The target was a topoisomerase C-terminal repeat-containing protein from Bacilli: MGSCPLCGQAVVDRKKFYGCQGYQTGCKFTLPKTLLGKKLSSAVVKKLLSGKESGLLKGFVSKKGKRFDARLRLENGSIAFTFPEGAAKREKT

The starting antibody Fv, numbered sequentially along each chain: VH: QVQLVQSGAEVQKPGASVKVSCKASGYTFTDYAINWVRQATGQGLEWMGWMNPKLGTTGYAQKFQGRVTLTRNTSISTAYMELTSLRSEDTAVYYCATAILDEDEPKRGFQYWGQGTLVTVSS VL: DIQLTQSPSSLSASVGDSVTITCRASQGIYNGLAWYQQRPGKVPEVLIYAASNLASGVPSRFSGSGSGTDFTLTISSLQPEDVATYYCQKDYGTTTTFGQGTRLEIK

Modelled complex:
């Protein structure tokens, strides 16, 4: 998948999540396979791990049930949202 | 069933060292990190470090870097914590703990704890 | 290092009340947070793992929520046996840390 942003080890595809290969014995970095109702493709995850922002992803559902669109990036090992022009909301996972 | 059994209470003088053992059973010892946490009387929990039993590699909290050494003997499934240059503020209960992590779900936190070992540092 | 701040440091409540304890991380930690109960004279016990998952054998009146930096533990019908100190723990990345604790007393 790519390099772990916290420790530099490989990030591997596990059954229910993407995780650092040291997950059991050191580094607990993970990324979800589904975020706010939307499945994250391996291509999106690879882009995030390379330090790049994703393309615009549609169909997220907020905790309050509101649908929204956003680009994704990693910020300090966590997913952050970049909203389209006219949207004021930022949300982290 | 998973069990962590620690060595008995210790009394030490300032400047000495202490080594606490933690014997694991009921799971594959080398597959999961052993963590060490201490708690002074009436105080909060303080993480000291982790040790990878397979490789013997470690990660320490900054506060304890240079004074704590975490080791193991895999043939007897036992982890060790050694703390040097003891001071009175090192008087605490010392715990070993582990999490048996499932590859199917990311678990966080320590599911299993030893019974604790009281280390008293007094002059 | 990522720091955890619990609020409040202590609280006093009556049997049957709903109480809320918060934990704030200085940086995003995804769902890498656990909650512990430590009853007087006992070893710590995990209540909630991965921010919101109830540990085996823990009563359903305990619940956890949050992600990123802001996390909450809720006890939704306080019982006498819930007298304890509650800790949050960051278990994300290569190190871990505990919050300073929240002491819960019954009026």
């Amino acid at each position: 998948m790519g390099s772990c942003p916290l420790c530099g080890q490989a990030v591997v595809d596990r059954k229910k999540f993407y995780g650092c290969q040291g997950y059991q014995t050191g580094c607990k970095f993970t990324l979800p396979k589904t975020l706010l109702g939307k499945k994250l493709s391996s291509a999106v995850v690879k882009k995030l791990l390379s330090g790049k922002e994703s393309g615009l992803l549609k169909g997220f559902v907020s905790k309050k049930g509101k649908r929204f669109d956003a680009r994704l990036r990693l910020e300090n090992g966590s997913i952050a949202f970049t909203f389209p022009e006219g949207a004021a909301k930022r949300e982290k996972t | 069933q998973v069990q962590l059994v620690q060595s008995g209470a210790e009394v030490q003088k300032p400047g000495a060292s202490v080594k606490v053992s933690c014997k694991a059973s009921g799971y594959t010892f080398t597959d999961y990190a052993i963590n060490w946490v201490r708690q002074a009387t009436g105080q909060g929990l303080e993480w000291m470090g982790w040790m990878n039993p397979k490789l013997g590699t470690t990660g320490y909290a900054q506060k304890f870097q240079g004074r704590v050494t975490l080791t193991r003997n895999t043939s007897i499934s036992t982890a060790y914590m050694e703390l040097t240059s003891l001071r009175s503020e090192d008087t605490a209960v010392y715990y070993c703990a582990t999490a048996i992590l499932d590859e199917d779900e990311p678990k966080r936190g320590f599911q299993y704890w030893g019974q604790g070992t009281l280390v008293t540092v007094s002059s | 290092d990522i720091q955890l701040t619990q609020s409040p440091s202590s609280l006093s409540a009556s049997v049957g009340d709903s109480v809320t304890i918060t934990c704030r991380a200085s940086q995003g930690i995804y769902n890498g947070l656990a909650w512990y109960q430590q009853r007087p004279g006992k070893v710590p016990e995990v209540l909630i793992y991965a921010a919101s998952n109830l540990a085996s054998g823990v009563p359903s009146r305990f619940s956890g929520s949050g992600s990123g930096t802001d996390f909450t533990l809720t006890i939704s019908s306080l019982q006498p046996e819930d007298v304890a100190t509650y800790y949050c723990q960051k278990d994300y990345g290569t190190t871990t840390t505990f919050g300073q604790g929240t002491r819960l007393e019954i009026k």

All structures and binding outcomes here came from computation, and none was measured.

Once VH D104Y and VL G93K were introduced, the Fv became a weaker predicted binder. VH Asp104 had formed a salt bridge with target Lys15, and VL Gly93 a backbone hydrogen bond with target Lys28. The mutant could not be placed reliably, but removing an acid and adding a base plausibly suited this lysine-rich surface poorly. The starting design remained the incumbent.

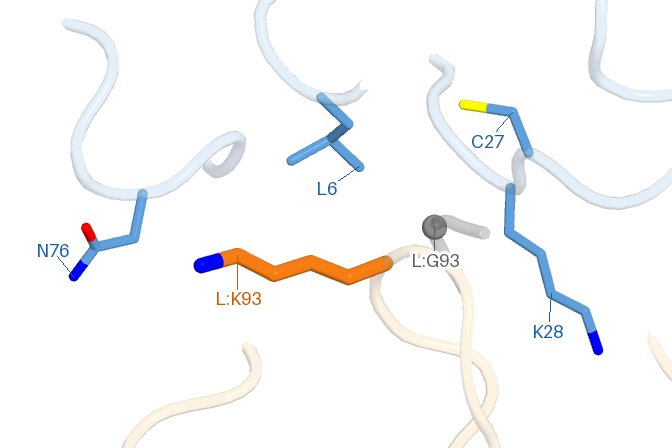
VL G93K near target Leu6, Cys27, Lys28 and Asn76, with the old side chain gray, the new one orange and the target blue. In every panel, a dashed line is a polar contact in that particular model; only those that persist from model to model count as bonds in the text.

VH A99D and VH E103P, when placed in the incumbent, shifted predicted binding favorably, and both were kept. VH Ala99 had made no stable contact, whereas aspartate formed a salt bridge with target Lys28. VH Pro103 gave up glutamate's salt bridge to target Arg14 and rested against Arg14 and Tyr23 instead. The new charge pair and ring packing may have outweighed the losses, though neither edit was tested alone.

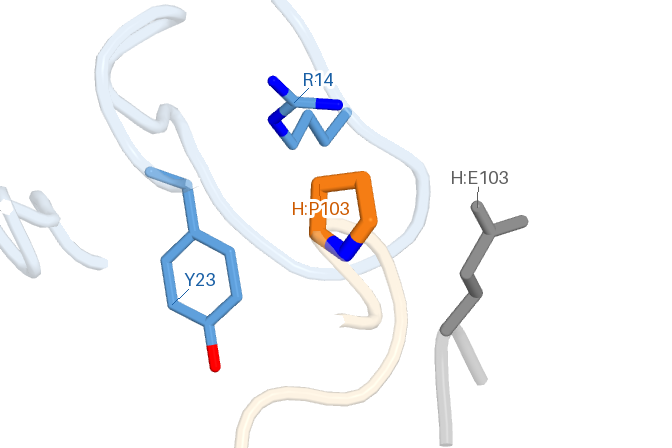
VH E103P with target Arg14 and Tyr23, the old binder superimposed on the new pose.

VH P106G was assessed, and the mutant was predicted to perform about like the incumbent, so proline stayed. Its ring had lain against target Phe17 and Tyr23, while glycine made a backbone hydrogen bond to Tyr23. VH Glu105 gained a salt bridge to target Lys15 as hydrogen bonds elsewhere disappeared, suggesting a roughly even trade.

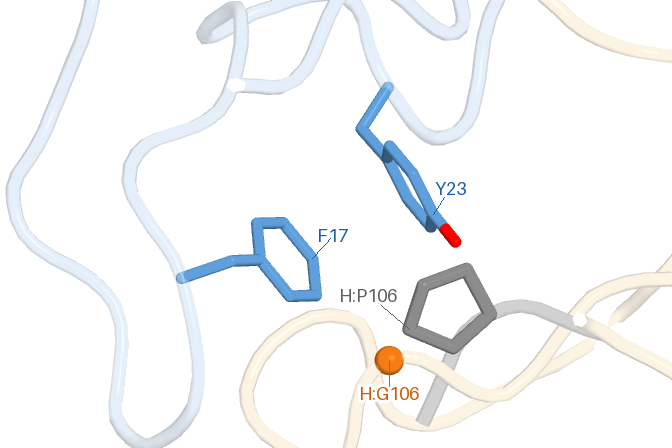
VH P106G beside target Phe17 and Tyr23.

VH D102V, VH R108E and VL D91Q were tried together, and modelled binding dropped sharply. VH Asp102 had only grazed target Tyr23, but VH Arg108 had hydrogen-bonded to target Thr30 and the Lys28 backbone, and VL Asp91 had paired with that lysine's charge. Disrupting this polar cluster was a plausible cause, although the mutant gave no dependable structure to check.

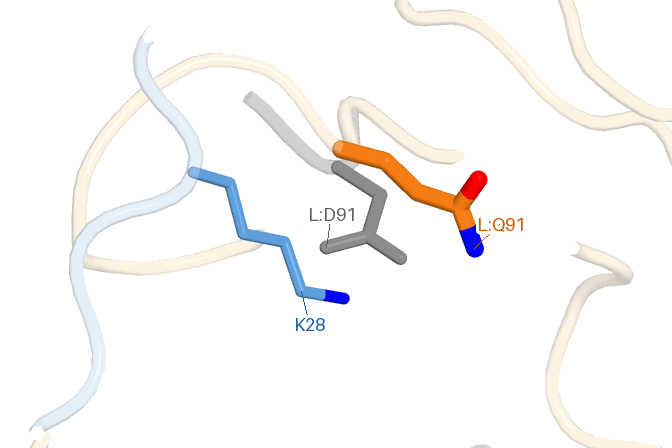
VL D91Q with target Lys28, the mutant superimposed on the earlier pose.

Following VH P106M and VL Y92E, the Fv was predicted to bind more weakly. VH Met106 kept contact with target Phe17 and exchanged Tyr23 for Thr30. VL Tyr92 had packed against target Phe29 and hydrogen-bonded to the Thr30 and Gly77 backbones, whereas glutamate merely brushed target Lys28. Losing the tyrosine looked the likelier cost, but the edits were not separated.

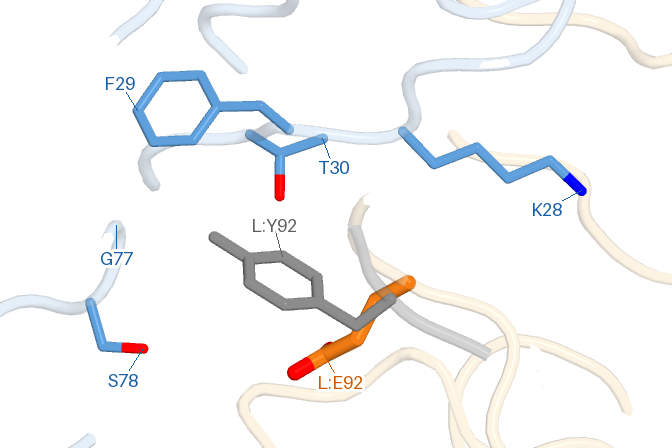
VL Y92E among target Lys28, Phe29, Thr30, Gly77 and Ser78.

VH P103S with VL Y30I and VL T94K: computed binding deteriorated versus the incumbent. All the replaced residues had provided packing, VH Pro103 against target Arg14 and Tyr23, VL Tyr30 against target Pro32, and VL Thr94 against target Cys27. With the mutant's placement uncertain, the loss could not be traced to any one of them.

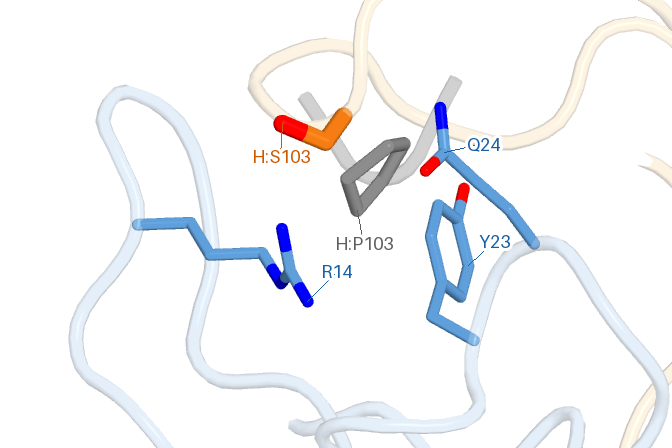
VH P103S near target Arg14, Tyr23 and Gln24.

Once VH W50A and VH D104V went in, the Fv became a weaker binder in the model. VH Trp50 had covered target Thr25 and Gly26, and VH Asp104 had been paired with target Arg14. No trustworthy pose emerged, but alanine could hardly have replaced the broad indole surface, nor valine the charge.

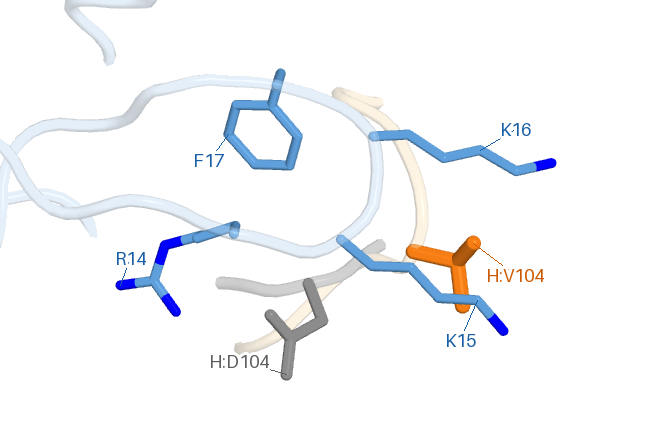
VH D104V near target Arg14, Lys15, Lys16 and Phe17.

VH L55S and VH L101P, when placed in the incumbent, shifted predicted binding unfavorably. VH Ser55 lost leucine's faint contact with target Gln24 and Thr25, while VH Pro101 sat more closely against target Tyr23 and Gln24 than leucine had. These contacts did not readily explain the decline.

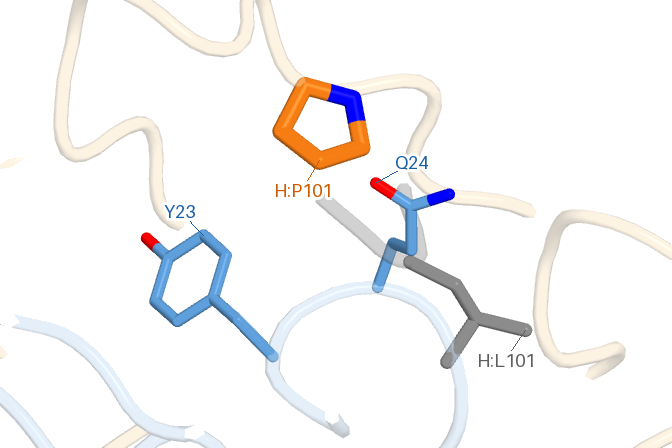
VH L101P with target Tyr23 and Gln24, the old binder superimposed on the new pose.

VH K107F was assessed, and the mutant was predicted to outperform the incumbent, which it replaced. Lysine had only skimmed target Tyr23, whereas phenylalanine packed against target Lys28 and Thr30. VH Pro106 gained a backbone hydrogen bond to target Lys28, although VH Arg108 lost its bonds to that stretch. The gain probably reflected added packing, perhaps helped by removing a positive charge near a basic surface.

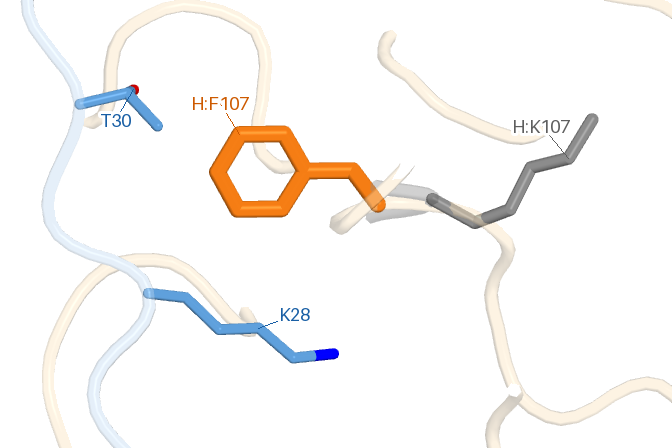
VH K107F beside target Lys28 and Thr30.

VH L101I, VH D104K and VL Q27E were tried, and computed binding fell steeply. VH Leu101 had lightly touched target Tyr23, VH Asp104 had lain near target Arg14 and Lys15, and VL Gln27 had hydrogen-bonded to the target Asn76 backbone. Repulsion of the new lysine and loss of glutamine's hydrogen-bond donor were reasonable suspects, but there was no reliable pose to support either.

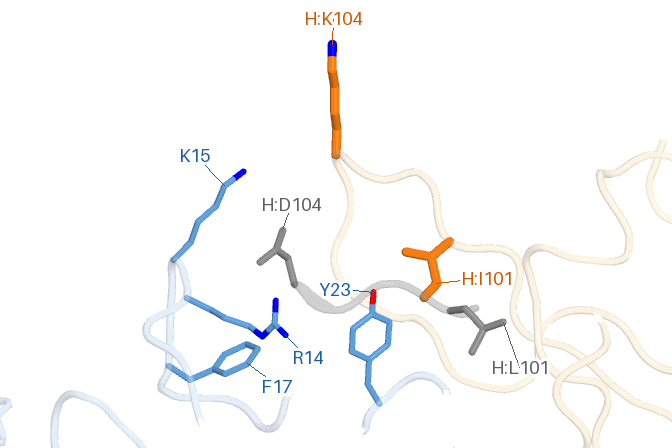
VH D104K and VH L101I with target Arg14, Lys15, Phe17 and Tyr23, the mutant superimposed on the earlier pose.

Following VH N52Q, the Fv was expected to bind more weakly. Asparagine had hydrogen-bonded to the backbone of target Gln24, which glutamine scarcely touched. The amide chemistry was unchanged, so the extra methylene probably carried it out of bonding position.

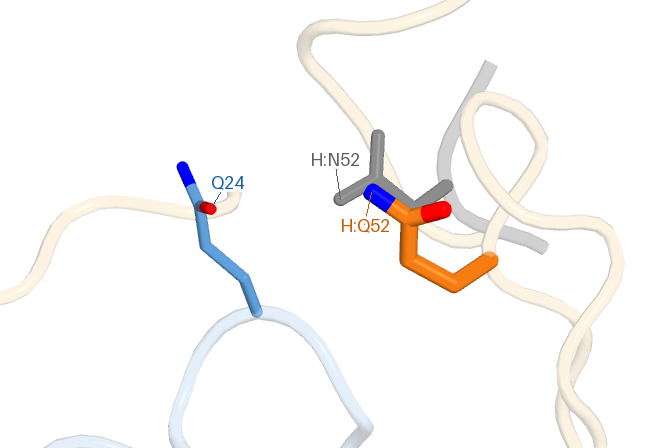
VH N52Q beside target Gln24.

VL T94Y: predicted binding deteriorated relative to the incumbent. Threonine had rested on target Cys27, and tyrosine extended that contact to Leu6, Cys7 and Gly26. The wider footprint did not account for the result, though the large ring may have fitted awkwardly.

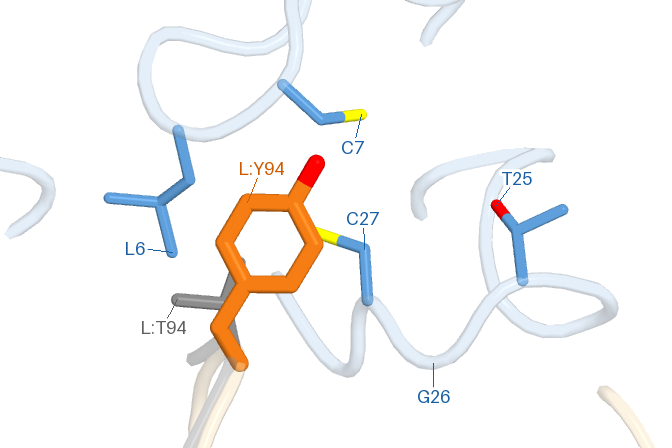
VL T94Y among target Leu6, Cys7, Thr25, Gly26 and Cys27.

Once VH W50Y, VH L101D and VL G28T were introduced, the Fv became a much weaker predicted binder. VH Tyr50 still covered target Thr25 and Gly26, and VH Asp101 added a salt bridge to target Lys28. However, VL Thr28 traded a backbone hydrogen bond to target Ser78 for contact with Thr93, and VH Asn52 and VH Pro106 lost their hydrogen bonds too. The added charge pair apparently could not compensate.

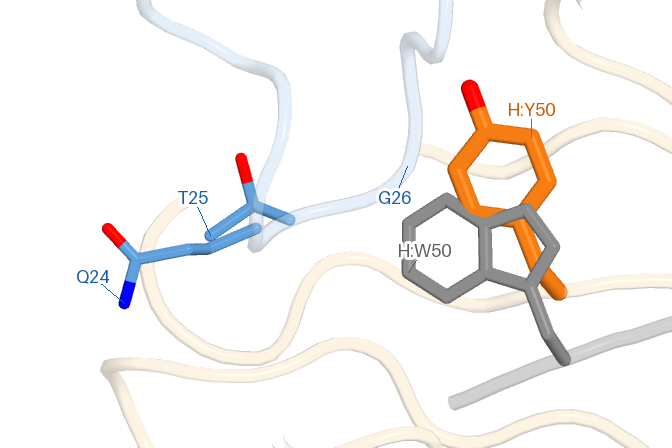
VH W50Y near target Gln24, Thr25 and Gly26.

VH P106D, when placed in the incumbent, shifted modelled binding very unfavorably. Aspartate still touched target Phe17 but lost proline's packing and backbone hydrogen bond with target Lys28. Next door, VH Phe107 came away from target Lys28 and Thr30, even as VH Arg108 regained its bonds there. Glycine had been tolerated before VH Phe107 arrived, so proline may have mattered chiefly for positioning that ring, or aspartate may have been a particularly poor fit.

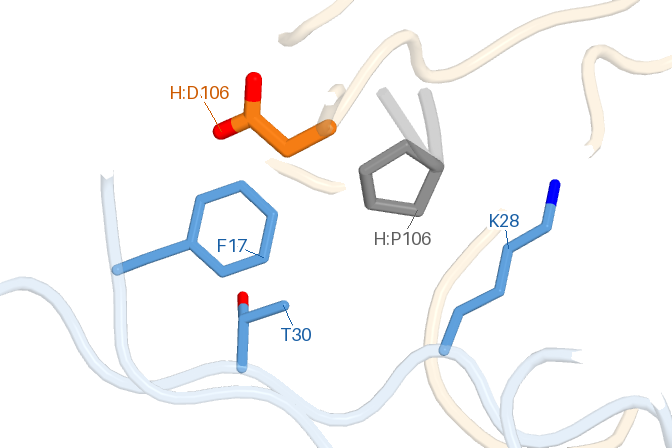
VH P106D near target Phe17, Lys28 and Thr30.

VH P103Y was assessed, and the mutant underperformed the incumbent in the prediction. Tyrosine retained proline's contacts with target Arg14 and Tyr23 and added hydrogen bonds to the target backbone at Cys20 and Gln21. Contacts alone left the loss unexplained, but proline's restraint of the loop may have been worth more, which would also fit the earlier serine-containing mutant.

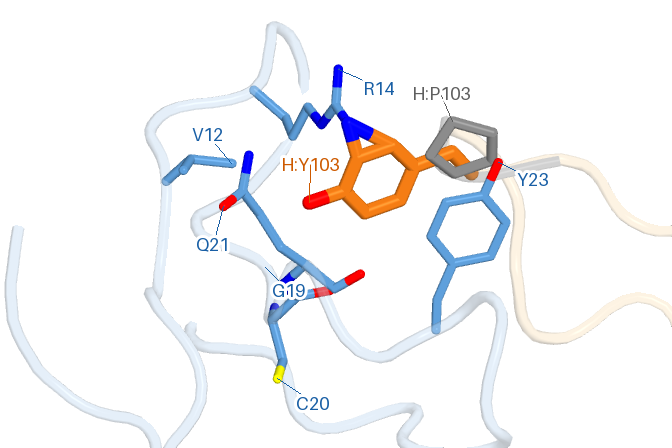
VH P103Y among target Arg14, Cys20, Gln21 and Tyr23.

VL Y30L, VL T94L and VL T96I were tried, and modelled binding rose, making this mutant the incumbent. VL Leu30 held on to target Pro32 and exchanged Thr30 for Thr93. VL Leu94 reached target Leu6 as well as Cys27, while VL Ile96, like the threonine before it, had no lasting contact. The gain came despite VL Asp91 losing its salt bridge to target Lys28. Leucine may have suited the nonpolar Leu6 and Cys27 patch better than tyrosine had, but no edit could be credited individually.

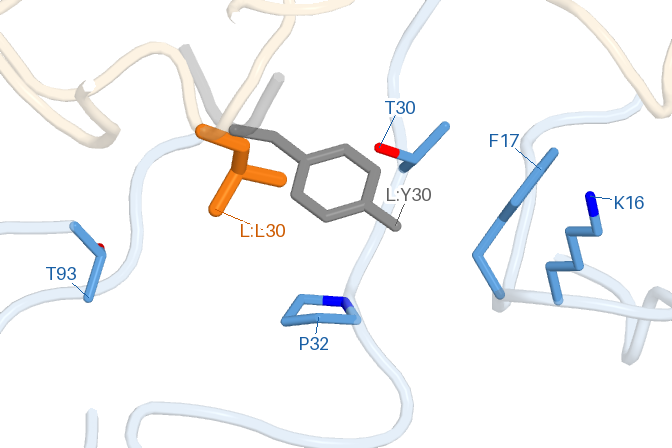
VL Y30L near target Thr30, Pro32 and Thr93.

Following VH T57S, the Fv was predicted to bind about as strongly as before, and threonine was retained. Serine preserved the hydrogen bond to the target Gln24 backbone but lost the packing against target Thr25, suggesting that threonine's methyl group contributed little.

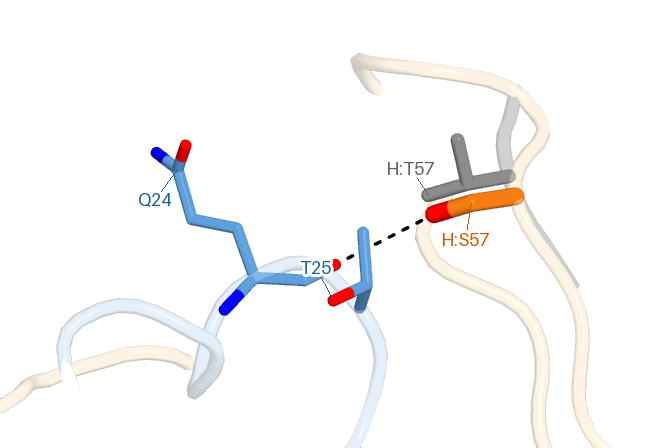
VH T57S beside target Gln24 and Thr25.

VL L30F, VL Y92A and VL L94P: predicted binding deteriorated greatly versus the incumbent. The Fv shifted on the target, with VL Phe30 leaving the Pro32 site for a patch including target Leu6, Phe29 and Leu74. VL Ala92 lost tyrosine's packing and hydrogen bonds, and VL Pro94 touched target Cys7 in place of Leu6 and Cys27. VL Gln27 and VL Gly28 also lost their hydrogen bonds. Removing the tyrosine may have freed the light chain to slide, though either other edit could have contributed.

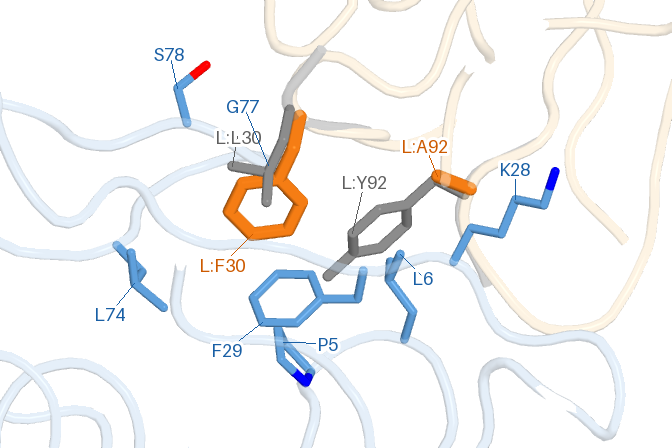
VL L30F and VL Y92A with target Leu6, Lys28, Phe29, Leu74 and Gly77, the old binder superimposed on the new pose.

The best design overall carried VH A99D, E103P and K107F with VL Y30L, T94L and T96I. It was predicted to bind far better than the start, with moderate confidence in the modelled interface.

Its sequence was: VH: QVQLVQSGAEVQKPGASVKVSCKASGYTFTDYAINWVRQATGQGLEWMGWMNPKLGTTGYAQKFQGRVTLTRNTSISTAYMELTSLRSEDTAVYYCATDILDPDEPFRGFQYWGQGTLVTVSS VL: DIQLTQSPSSLSASVGDSVTITCRASQGILNGLAWYQQRPGKVPEVLIYAASNLASGVPSRFSGSGSGTDFTLTISSLQPEDVATYYCQKDYGLTITFGQGTRLEIK

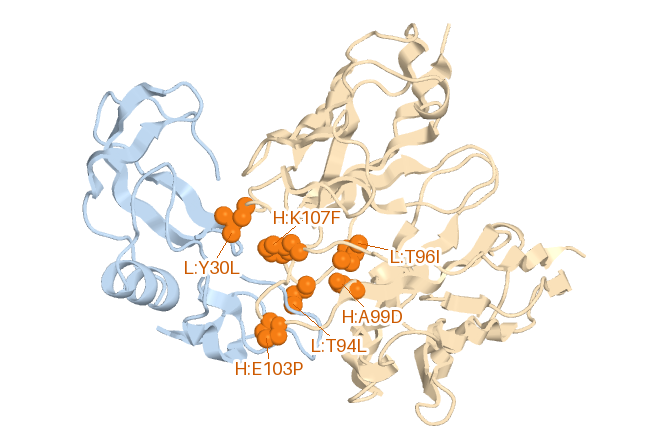
The final complex, with the target pale blue, the binder pale orange and side chains that differ from the start as orange spheres.

Taken together, the predictions favored a binder built around target Lys28 through Thr30. That meant an acid at VH 99, phenylalanine at VH 107 beside VH Pro106, tyrosine at VL 92 against target Phe29, and a backbone hydrogen bond from VL Gly93. Among the gains, only VH K107F was isolated. Along target Tyr23 through Gly26, the preferred residues were proline at VH 103, tryptophan at VH 50, the shorter amide at VH 52 and a small hydroxyl side chain at VH 57. Leucines at VL 30 and VL 94 covered the nonpolar patches at target Pro32 and Leu6.

The predictions disfavored tyrosine at VH 103 or VL 94 despite its extra contacts, along with glutamine at VH 52 and aspartate at VH 106. Every mutant that replaced VH Asp104 or VL Tyr92 also fared worse, although always alongside other edits, so keeping both was the better-supported choice.